# Shaping an antibody against cuticle protein AMP4

A site made of beta strands poses an awkward chemical problem. On cuticle protein AMP4, from decapod crustaceans, the strands mix small hydroxyl groups and charged side chains with patches of hydrocarbon. A binder has to cover the greasy patches while offering hydrogen bonds to the polar groups it takes out of water.

The target sequence: MSEVMGSDAQLLSETSENQGDGNFAYSYSIDNGINVDAAGSPGTAGQSNIVGSYTVPLADGGFAVIRYIANEDGFQPESEILR

The starting antibody Fv: VH: QVQLVQSGAEVKKPGASVKVSCKASGYTFTNRDINWVRQATGQGLEWMGWIIPNSGNTGYAQKFQGRVTMTRNTSISTAYMELSSLRSEDTAVYYCARRLLSLFGRALDYWGQGTTVTVSS VL: QSVLTQPPSVSAAPGQKVTISCSGSSSNINWGGVSWYQQLPGTAPKLLIYDDNKRPSGIPDRFSGSKSGTSATLGITGLQTGDEADYYCGTSDVIANHVIVFGGGTKLTVL

Co-folded model of the target and the binder:
């Protein structure tokens, strides 16, 4: 179970599964607006491939949303600020 | 294999409460969020909320905040949804559904058979 | 009122193809994962597509999903009379605490 930042933050949702074959996924949400999702799979050359996203609240009331791929080509993020 | 089996149909008077059960089998109950979705006759799907079976933590749709309570009993792999202060607009089929583990969403991969709740005046 | 907009109905002949659209916003369709559900008369919804374009096991590849910006599309080829159903899109709103939102549904008629 993940304990994330902030002294008053509370976990709203958490889902996870590891199939034991290199496939896994997890997701959690925090009542301060943080959300994290990730899924992993075996790569074609034996490496792990991970795809993930996260949502982070900003001080001004907006959100940063990020999604990424992490594979043999490295970390490949994209992001947007949503208001 | 994976099954969600819900309690039977209910007929209620306005102002009463209803509690629907959803018994899960074929997977580890504590590993997946359970969602509740309702559908009035001839209408679309309306998400009500979720519960994390492991912790009991919930997130409710704003429309139902203050009237809905979602609980679970992990020893019998059963989730519950209770809706209070019923009115005729609450007449609907109520579904429980399991969250698919996926990257982006909260897709619902297995659904219960539905529980018809009729609120008659 | 549904948060996501779908056409109320579509129709096509057996063997043809049809598309069903679903329009939303950046915080839901664009950044949330789009799912599609089939609801045959008198039954619970069944998941056809998740994460925009992925099929669960057992769903034939004549069902496909795609997404561009704030619009998503379900494609059905080789239409069969058994495909007559209501179809719903769904997603989460990433800035509204990931609440689940649905489209209003599209009735598919196979004529």
């Amino acid at each position: 179970m993940s304990e994330v930042m902030g002294s008053d933050a509370q976990l709203l949702s958490e889902t996870s599964e590891n199939q034991g074959d290199g496939n896994f996924a997890y997701s959690y949400s925090i009542d301060n607006g943080i959300n994290v999702d990730a899924a992993g799979s075996p790569g074609t050359a034996g490496q792990s491939n991970i795809v993930g996203s996260y949502t982070v609240p900003l001080a001004d009331g907006g959100f940063a949303v990020i999604r990424y791929i992490a594979n043999e080509d490295g970390f490949q993020p994209e992001s947007e600020i949503l208001r | 294999q994976v099954q969600l089996v819900q309690s039977g149909a209910e007929v209620k008077k306005p102002g009463a409460s209803v509690k629907v059960s959803c018994k899960a089998s074929g997977y580890t109950f504590t590993n997946r969020d359970i969602n509740w979705v309702r559908q009035a006759t001839g209408q679309g799907l309306e998400w009500m909320g979720w519960i994390i079976p492991n912790s009991g933590n919930t997130g409710y749709a704003q429309k139902f905040q203050g009237r809905v309570t979602m609980t679970r009993n992990t020893s019998i792999s059963t989730a519950y949804m209770e809706l209070s202060s019923l009115r005729s607009e609450d007449t609907a089929v109520y579904y429980c559904a399991r969250r698919l583990l996926s990257l982006f969403g909260r897709a619902l991969d297995y659904w219960g058979q539905g529980t018809t709740v009729t609120v008659s005046s | 009122q549904s948060v996501l907009t779908q056409p109320p109905s579509v129709s096509a002949a057996p063997g043809q193809k049809v598309t069903i659209s679903c329009s939303g916003s950046s915080s839901n369709i664009n950044w949330g994962g789009v799912s599609w559900y089939q609801q045959l008369p008198g039954t619970a919804p069944k998941l056809l597509i998740y994460d925009d374009n992925k099929r669960p096991s057992g769903i034939p590849d004549r069902f496909s999903g795609s997404k561009s910006g704030t619009s998503a599309t379900l494609g059905i080829t080789g239409l069969q009379t058994g495909d007559e159903a209501d179809y719903y899109c769904g997603t989460s709103d990433v800035i509204a605490n990931h609440v689940i939102v649905f489209g209003g549904g599209t009735k598919l008629t196979v004529l």

Heavy-chain residues carry the prefix H:, light-chain residues L:, and target residues none. Numbering runs sequentially along each chain rather than by an antibody scheme. All structures and outcomes here are computed predictions, and none has been confirmed by experiment. Each variant is built on the best design so far, the incumbent, and compared with it.

Variant 1. Bearing the L:W31Y swap, the binder is predicted to bind less strongly. In CDR-L1, L:Trp31 lies against Val65, Ile66, Arg67, Ser79, Glu80 and Leu82, and hydrogen-bonds to Glu80. The tyrosine version has no reliable modelled pose, but its smaller ring plausibly covers this broad patch less well.

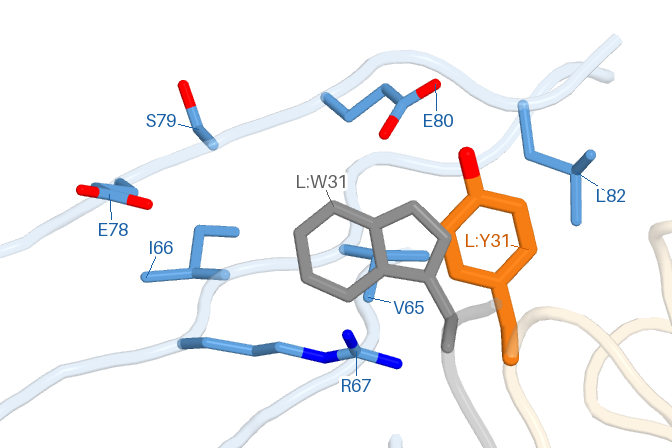
L:W31Y, with the old side chain gray, the new one orange, and target residues including Val65, Arg67 and Glu80 blue. Throughout, dashed lines are the polar contacts of just the one model drawn; the description keeps to bonds found in a majority of the models.

Variant 2. Introduced into the incumbent, H:N31K produces no net change in predicted binding. Asparagine and lysine both merely graze Thr15 and Ser16, so this CDR-H1 swap appears to have little to gain or lose. The asparagine stays.

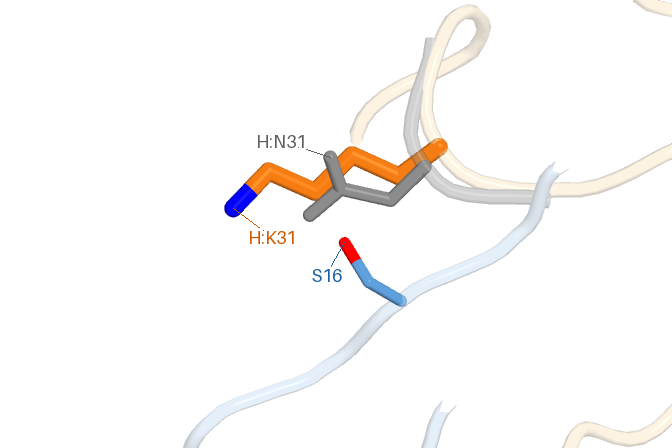
H:N31K beside target Ser16.

Variant 3. H:D33K seems to diminish computed affinity. H:Asp33 in CDR-H1 hydrogen-bonds to Ser13, and with lysine the complex cannot be placed confidently. A short carboxylate is a natural acceptor for a serine hydroxyl, a role that a long, positive side chain probably cannot fill.

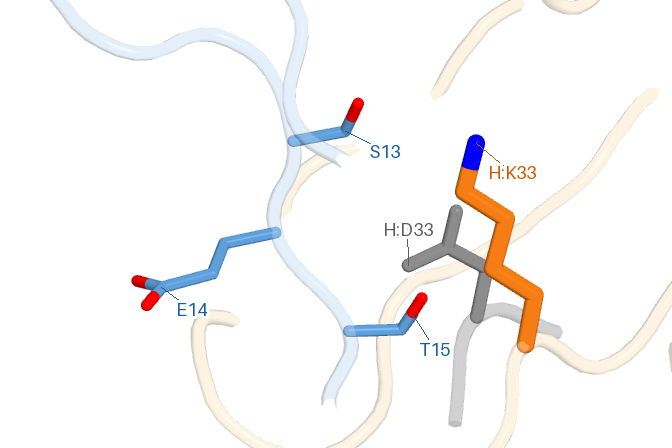
H:D33K with target Ser13, Glu14 and Thr15.

Variant 4. On this prediction, H:R32Y, H:L101I and L:W31Y together would make binding weaker. They put at risk the H:Arg32 salt bridge to Glu17, the packing of H:Leu101 against Thr15, Ser16, Glu17 and Ala25, and the tryptophan's patch. No dependable pose emerges. Since L:W31Y is unfavorable alone, the other swaps cannot be judged.

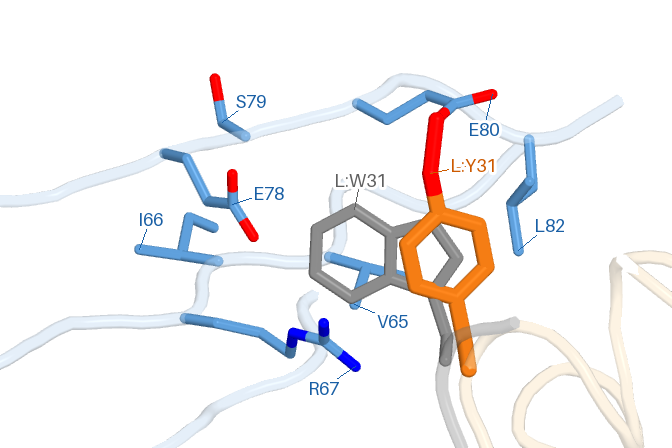
L:W31Y among target Val65, Ile66, Arg67 and Leu82.

Variant 5. With H:R99Y on the binder, predicted binding is down against the incumbent. H:Arg99 in CDR-H3 hydrogen-bonds to Ser27 and forms a salt bridge with Asp37. Tyrosine leaves the pose uncertain, perhaps because a rigid, neutral ring suits this polar, acidic spot less well than a flexible cation.

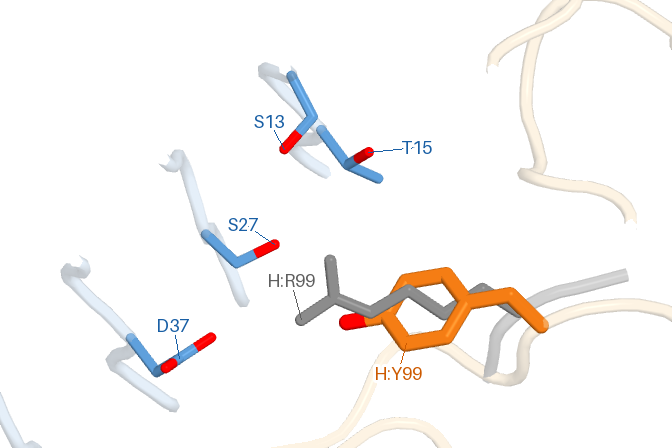
H:R99Y with target Ser27 and Asp37.

Variant 6. Checked in silico, the combination of H:L101I, L:W31Y and L:S92Y looks like a downgrade. It alters two packing residues and adds bulk at L:Ser92, a CDR-L3 residue with no lasting target contact. The geometry is unresolved, and losing the tryptophan could be explanation enough. The starting design remains the incumbent.

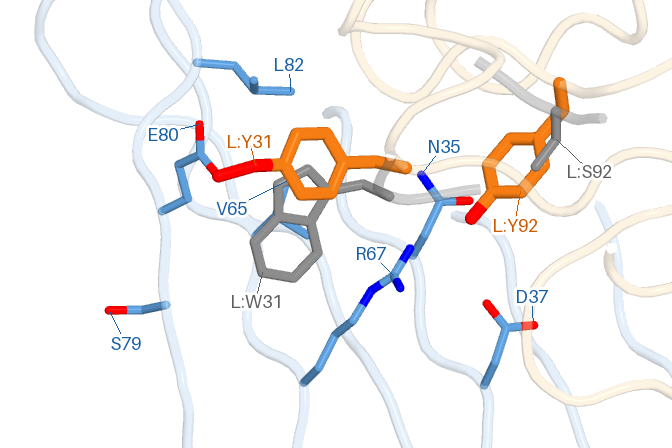
L:W31Y and L:S92Y with target Asn35, Asp37, Val65 and Glu80.

Variant 7. Bearing H:W50S, the binder is expected to bind more strongly. H:Trp50 in CDR-H2 hydrogen-bonds to the Leu12 backbone and rests on Ser13, whereas serine only brushes Leu12. Nearby, H:Asp33 gains packing against Ser13, and H:Ile52 against Leu11 and Glu14. That resettling may outweigh the losses, which include the H:Arg99 salt bridge to Asp37 and the L:Asn30 backbone hydrogen bond to Arg67. This variant becomes the incumbent.

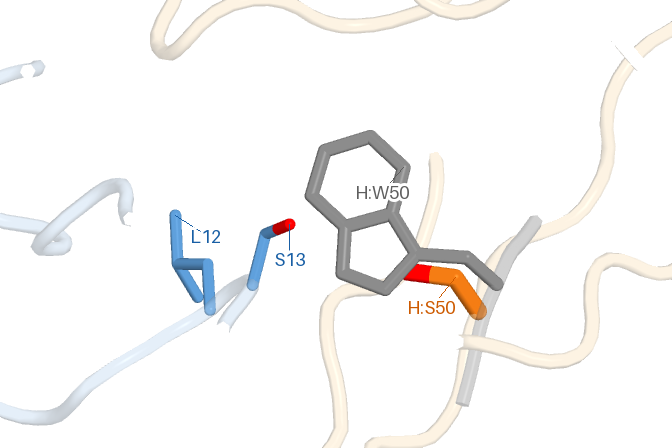
H:W50S beside target Leu12 and Ser13.

Variant 8. Introduced into the new incumbent, L:N30F produces no net change in modelled binding. Like asparagine, phenylalanine only skims Arg67 and Glu80, charged neighbors that seem to offer it little here. The adjacent L:Trp31 loses its contact with Ile66, and the swap is not kept.

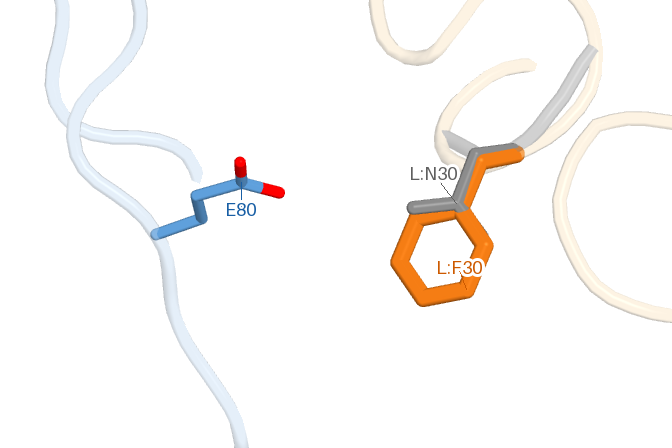
L:N30F near target Glu80.

Variant 9. H:D33R seems to diminish predicted affinity sharply. In this incumbent H:Asp33 sits against Ser13, and arginine yields no trustworthy pose. As with lysine, the swap both lengthens the side chain and reverses its charge, and either could be responsible.

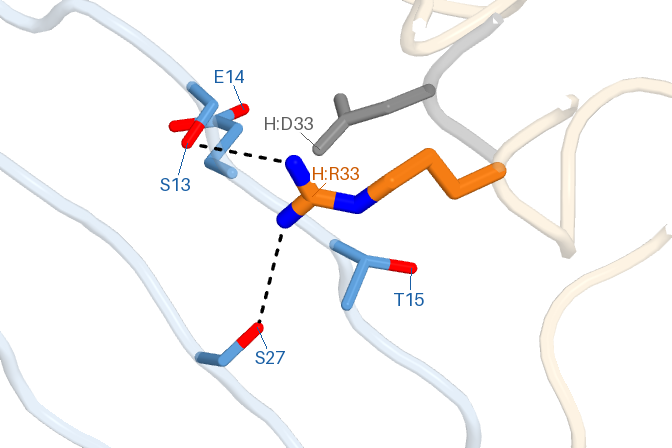
H:D33R with target Ser13, Glu14, Thr15 and Ser27.

Variant 10. On this prediction, H:D33M would make binding much weaker. Replacing the aspartate beside Ser13 again leaves the complex poorly defined. Methionine is neutral, so added positive charge cannot be the whole story. The position probably needs aspartate's compact size, its carboxylate, or both.

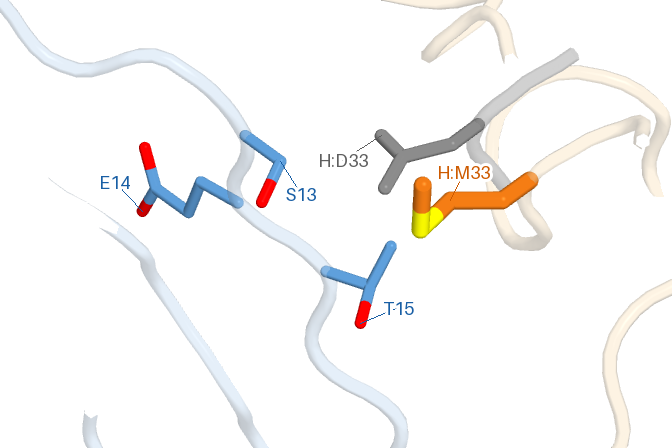
H:D33M with target Ser13, Glu14 and Thr15.

Variant 11. With L:W31Y on the binder, now alongside H:Ser50, computed binding is down. Tyrosine keeps the hydrogen bonds to Arg67 and Glu80 and lies against Val65, Glu80 and Leu82, but gives up packing with Ile66, Arg67, Glu78 and Ser79. L:Val94 also leaves Val65, and L:His98 loses its hydrogen bond to Asn35, although the H:Arg99 salt bridge returns. Tryptophan stays, and its advantage appears to be the breadth of its ring system.

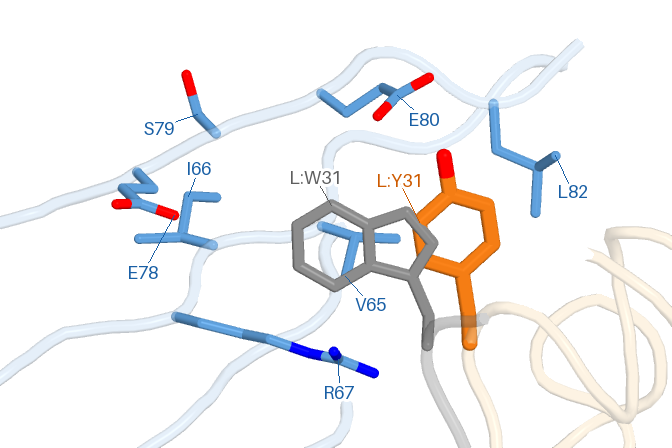
L:W31Y with target Ile66, Arg67, Glu78, Ser79 and Glu80.

Variant 12. Checked in silico, H:L103P looks like a large upgrade. Leucine at this CDR-H3 position contacts Ala38 and Val51, while proline contacts Ala39 and Val51 and adds a backbone hydrogen bond to Ser53. The backbones of H:Asn31 and L:Gly32 gain bonds to Thr15 and Arg67 respectively, and H:Arg99 regains its salt bridge to Asp37. Replacing leucine may let the loop seat better against the strands. Proline is carried forward.

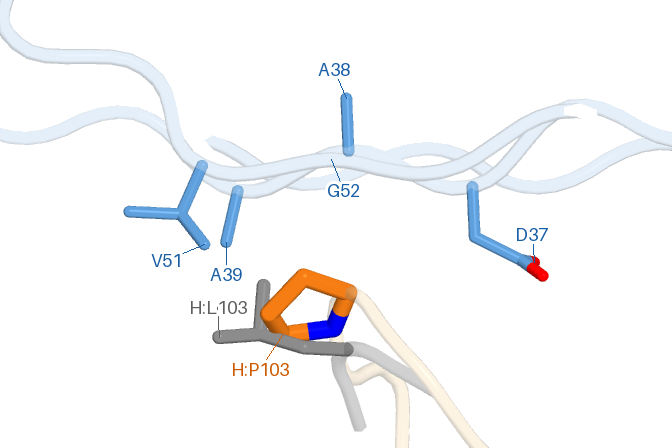
H:L103P with target Ala38, Ala39, Val51 and Gly52.

Variant 13. Bearing H:S50W, H:P103Q and L:S26E, the binder is predicted to bind more strongly. H:Gln103 keeps the backbone bond to Ser53, lies against Val51 and Gly52, and hydrogen-bonds to the backbones of Gly52 and Tyr68. The restored H:Trp50 makes no stable target contact, and L:Glu26 trades serine's hydrogen bond to Glu80 for a close approach of like charges.

Elsewhere, L:Asn30 recovers its bond to Arg67 and L:Trp31 its contact with Leu82, while H:Asn57 loses a bond to the Leu11 backbone and H:Phe104 leaves Val51 and Gly52. Glutamine's amide, both donor and acceptor, suits exposed backbone, but no single swap can be credited. All three enter the incumbent.

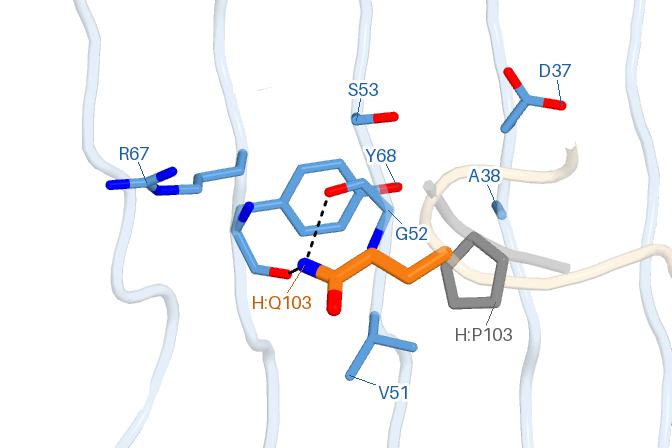
H:P103Q with target Val51, Gly52, Ser53 and Tyr68.

Variant 14. Introduced together, L:S27N, L:V94E and L:I95W produce a loss in predicted binding. L:Asn27 grazes Leu82 just as serine does, and L:Glu94 loses valine's slight contact with Thr55, Val65 and Leu82. L:Trp95 gives up isoleucine's packing against Phe63 and Leu82 for contact with Thr55 and a backbone bond to Asn35. Uncovering that hydrophobic pair is a plausible cost, though the swaps are not separated. None is kept.

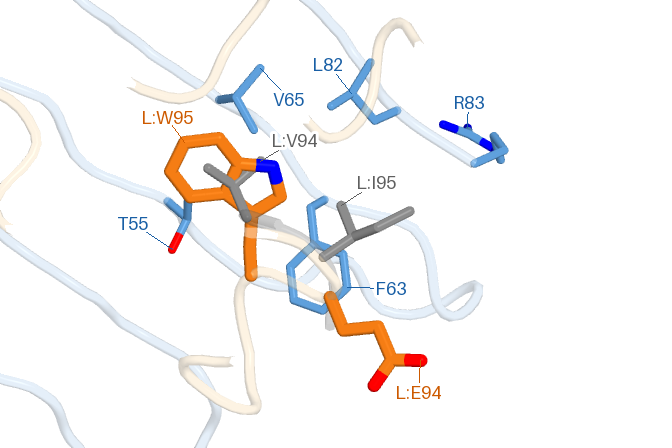
L:I95W and L:V94E with target Thr55, Phe63, Val65 and Leu82.

Variant 15. H:N31H seems to leave computed affinity intact. Where asparagine only brushes Thr15, Ser16 and Glu17, histidine makes a backbone hydrogen bond to Thr15 and leans on Glu17. The contacts do not explain why this brings no benefit, and the incumbent stands.

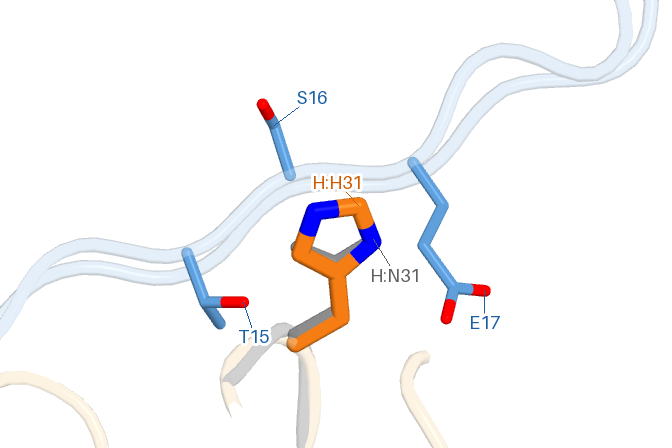
H:N31H with target Thr15, Ser16 and Glu17.

Variant 16. On this prediction, H:R99K would make binding about the same. Lysine keeps the hydrogen bond to Ser27 but not the salt bridge to Asp37, and H:Leu101 loses touch with Thr15. Set beside the tyrosine result, this suggests that a flexible, positive donor matters more than that particular bridge. Arginine is retained.

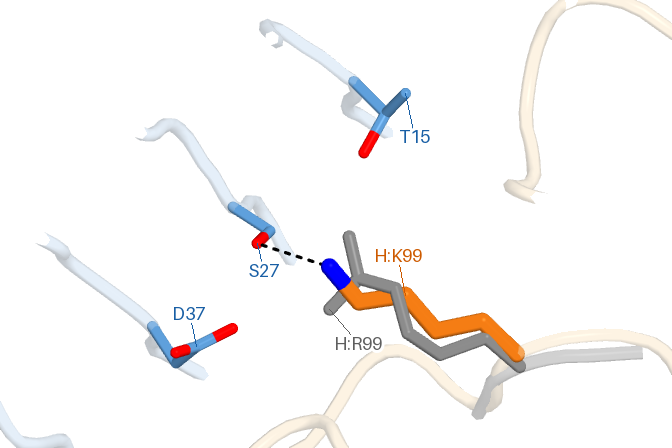
H:R99K with target Thr15, Ser27 and Asp37.

Variant 17. With L:I95L on the binder, predicted binding is flat. Leucine covers Phe63 and Leu82 as its isomer does, which probably explains the tie. Around it, L:Val94 gains packing with Thr55 and Val65 and the like-charge contact between L:Glu26 and Glu80 disappears, but hydrogen bonds from L:Trp31 to Glu80 and L:His98 to Asn35 are lost. Isoleucine stays.

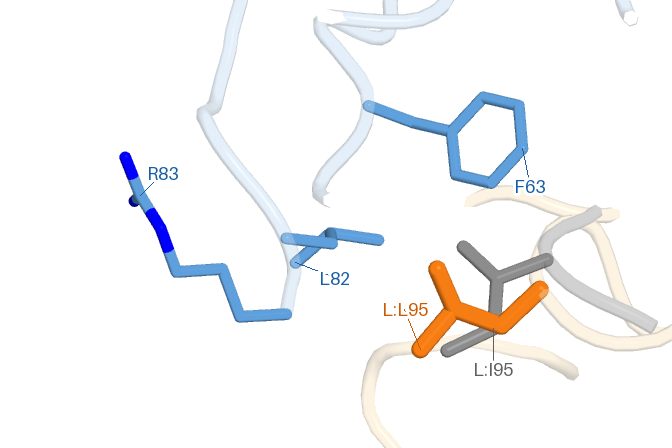
L:I95L with target Phe63, Leu82 and Arg83.

The best design overall is variant 13, which has a confidently modelled interface and is predicted to bind far better than the start. With H:Trp50 restored, its net changes are H:L103Q and L:S26E.

Its sequence: VH: QVQLVQSGAEVKKPGASVKVSCKASGYTFTNRDINWVRQATGQGLEWMGWIIPNSGNTGYAQKFQGRVTMTRNTSISTAYMELSSLRSEDTAVYYCARRLLSQFGRALDYWGQGTTVTVSS VL: QSVLTQPPSVSAAPGQKVTISCSGSESNINWGGVSWYQQLPGTAPKLLIYDDNKRPSGIPDRFSGSKSGTSATLGITGLQTGDEADYYCGTSDVIANHVIVFGGGTKLTVL

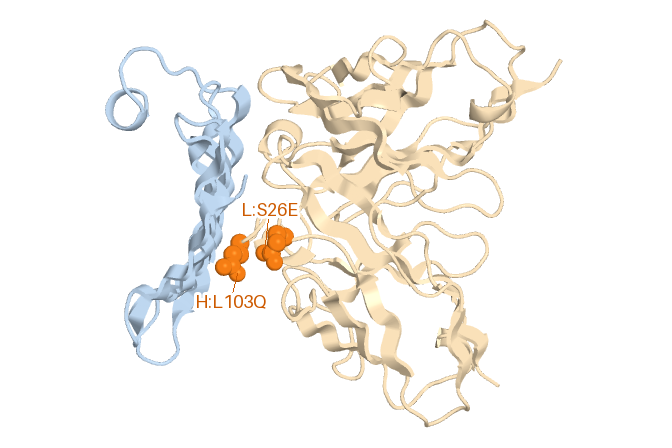
The whole final complex, with the target pale blue, the binder pale orange, and the side chains changed by H:L103Q and L:S26E as orange spheres.

For this target, the predictions favor a light chain that supplies packing: a broad tryptophan at L:31 across the patch from Val65 to Leu82, and isoleucine or leucine at L:95 against Phe63 and Leu82. From the heavy chain they favor aspartate at H:33 near Ser13, arginine or lysine at H:99 to reach Ser27, and a residue at H:103 that lets the backbone bond to Ser53. Proline does this, and glutamine, seen only alongside other swaps, also bonds to the target's backbone. H:Arg32 paired with Glu17 and H:Leu101 against the neighboring strand surface persist in the best design, though neither is varied alone.

The predictions argue against a smaller ring at L:31, long side chains at H:33 and tyrosine at H:99, and more tentatively against adding charge and bulk together at L:94 and L:95. The fringe positions H:31 and L:30 tolerate the swaps tried, with no predicted gain.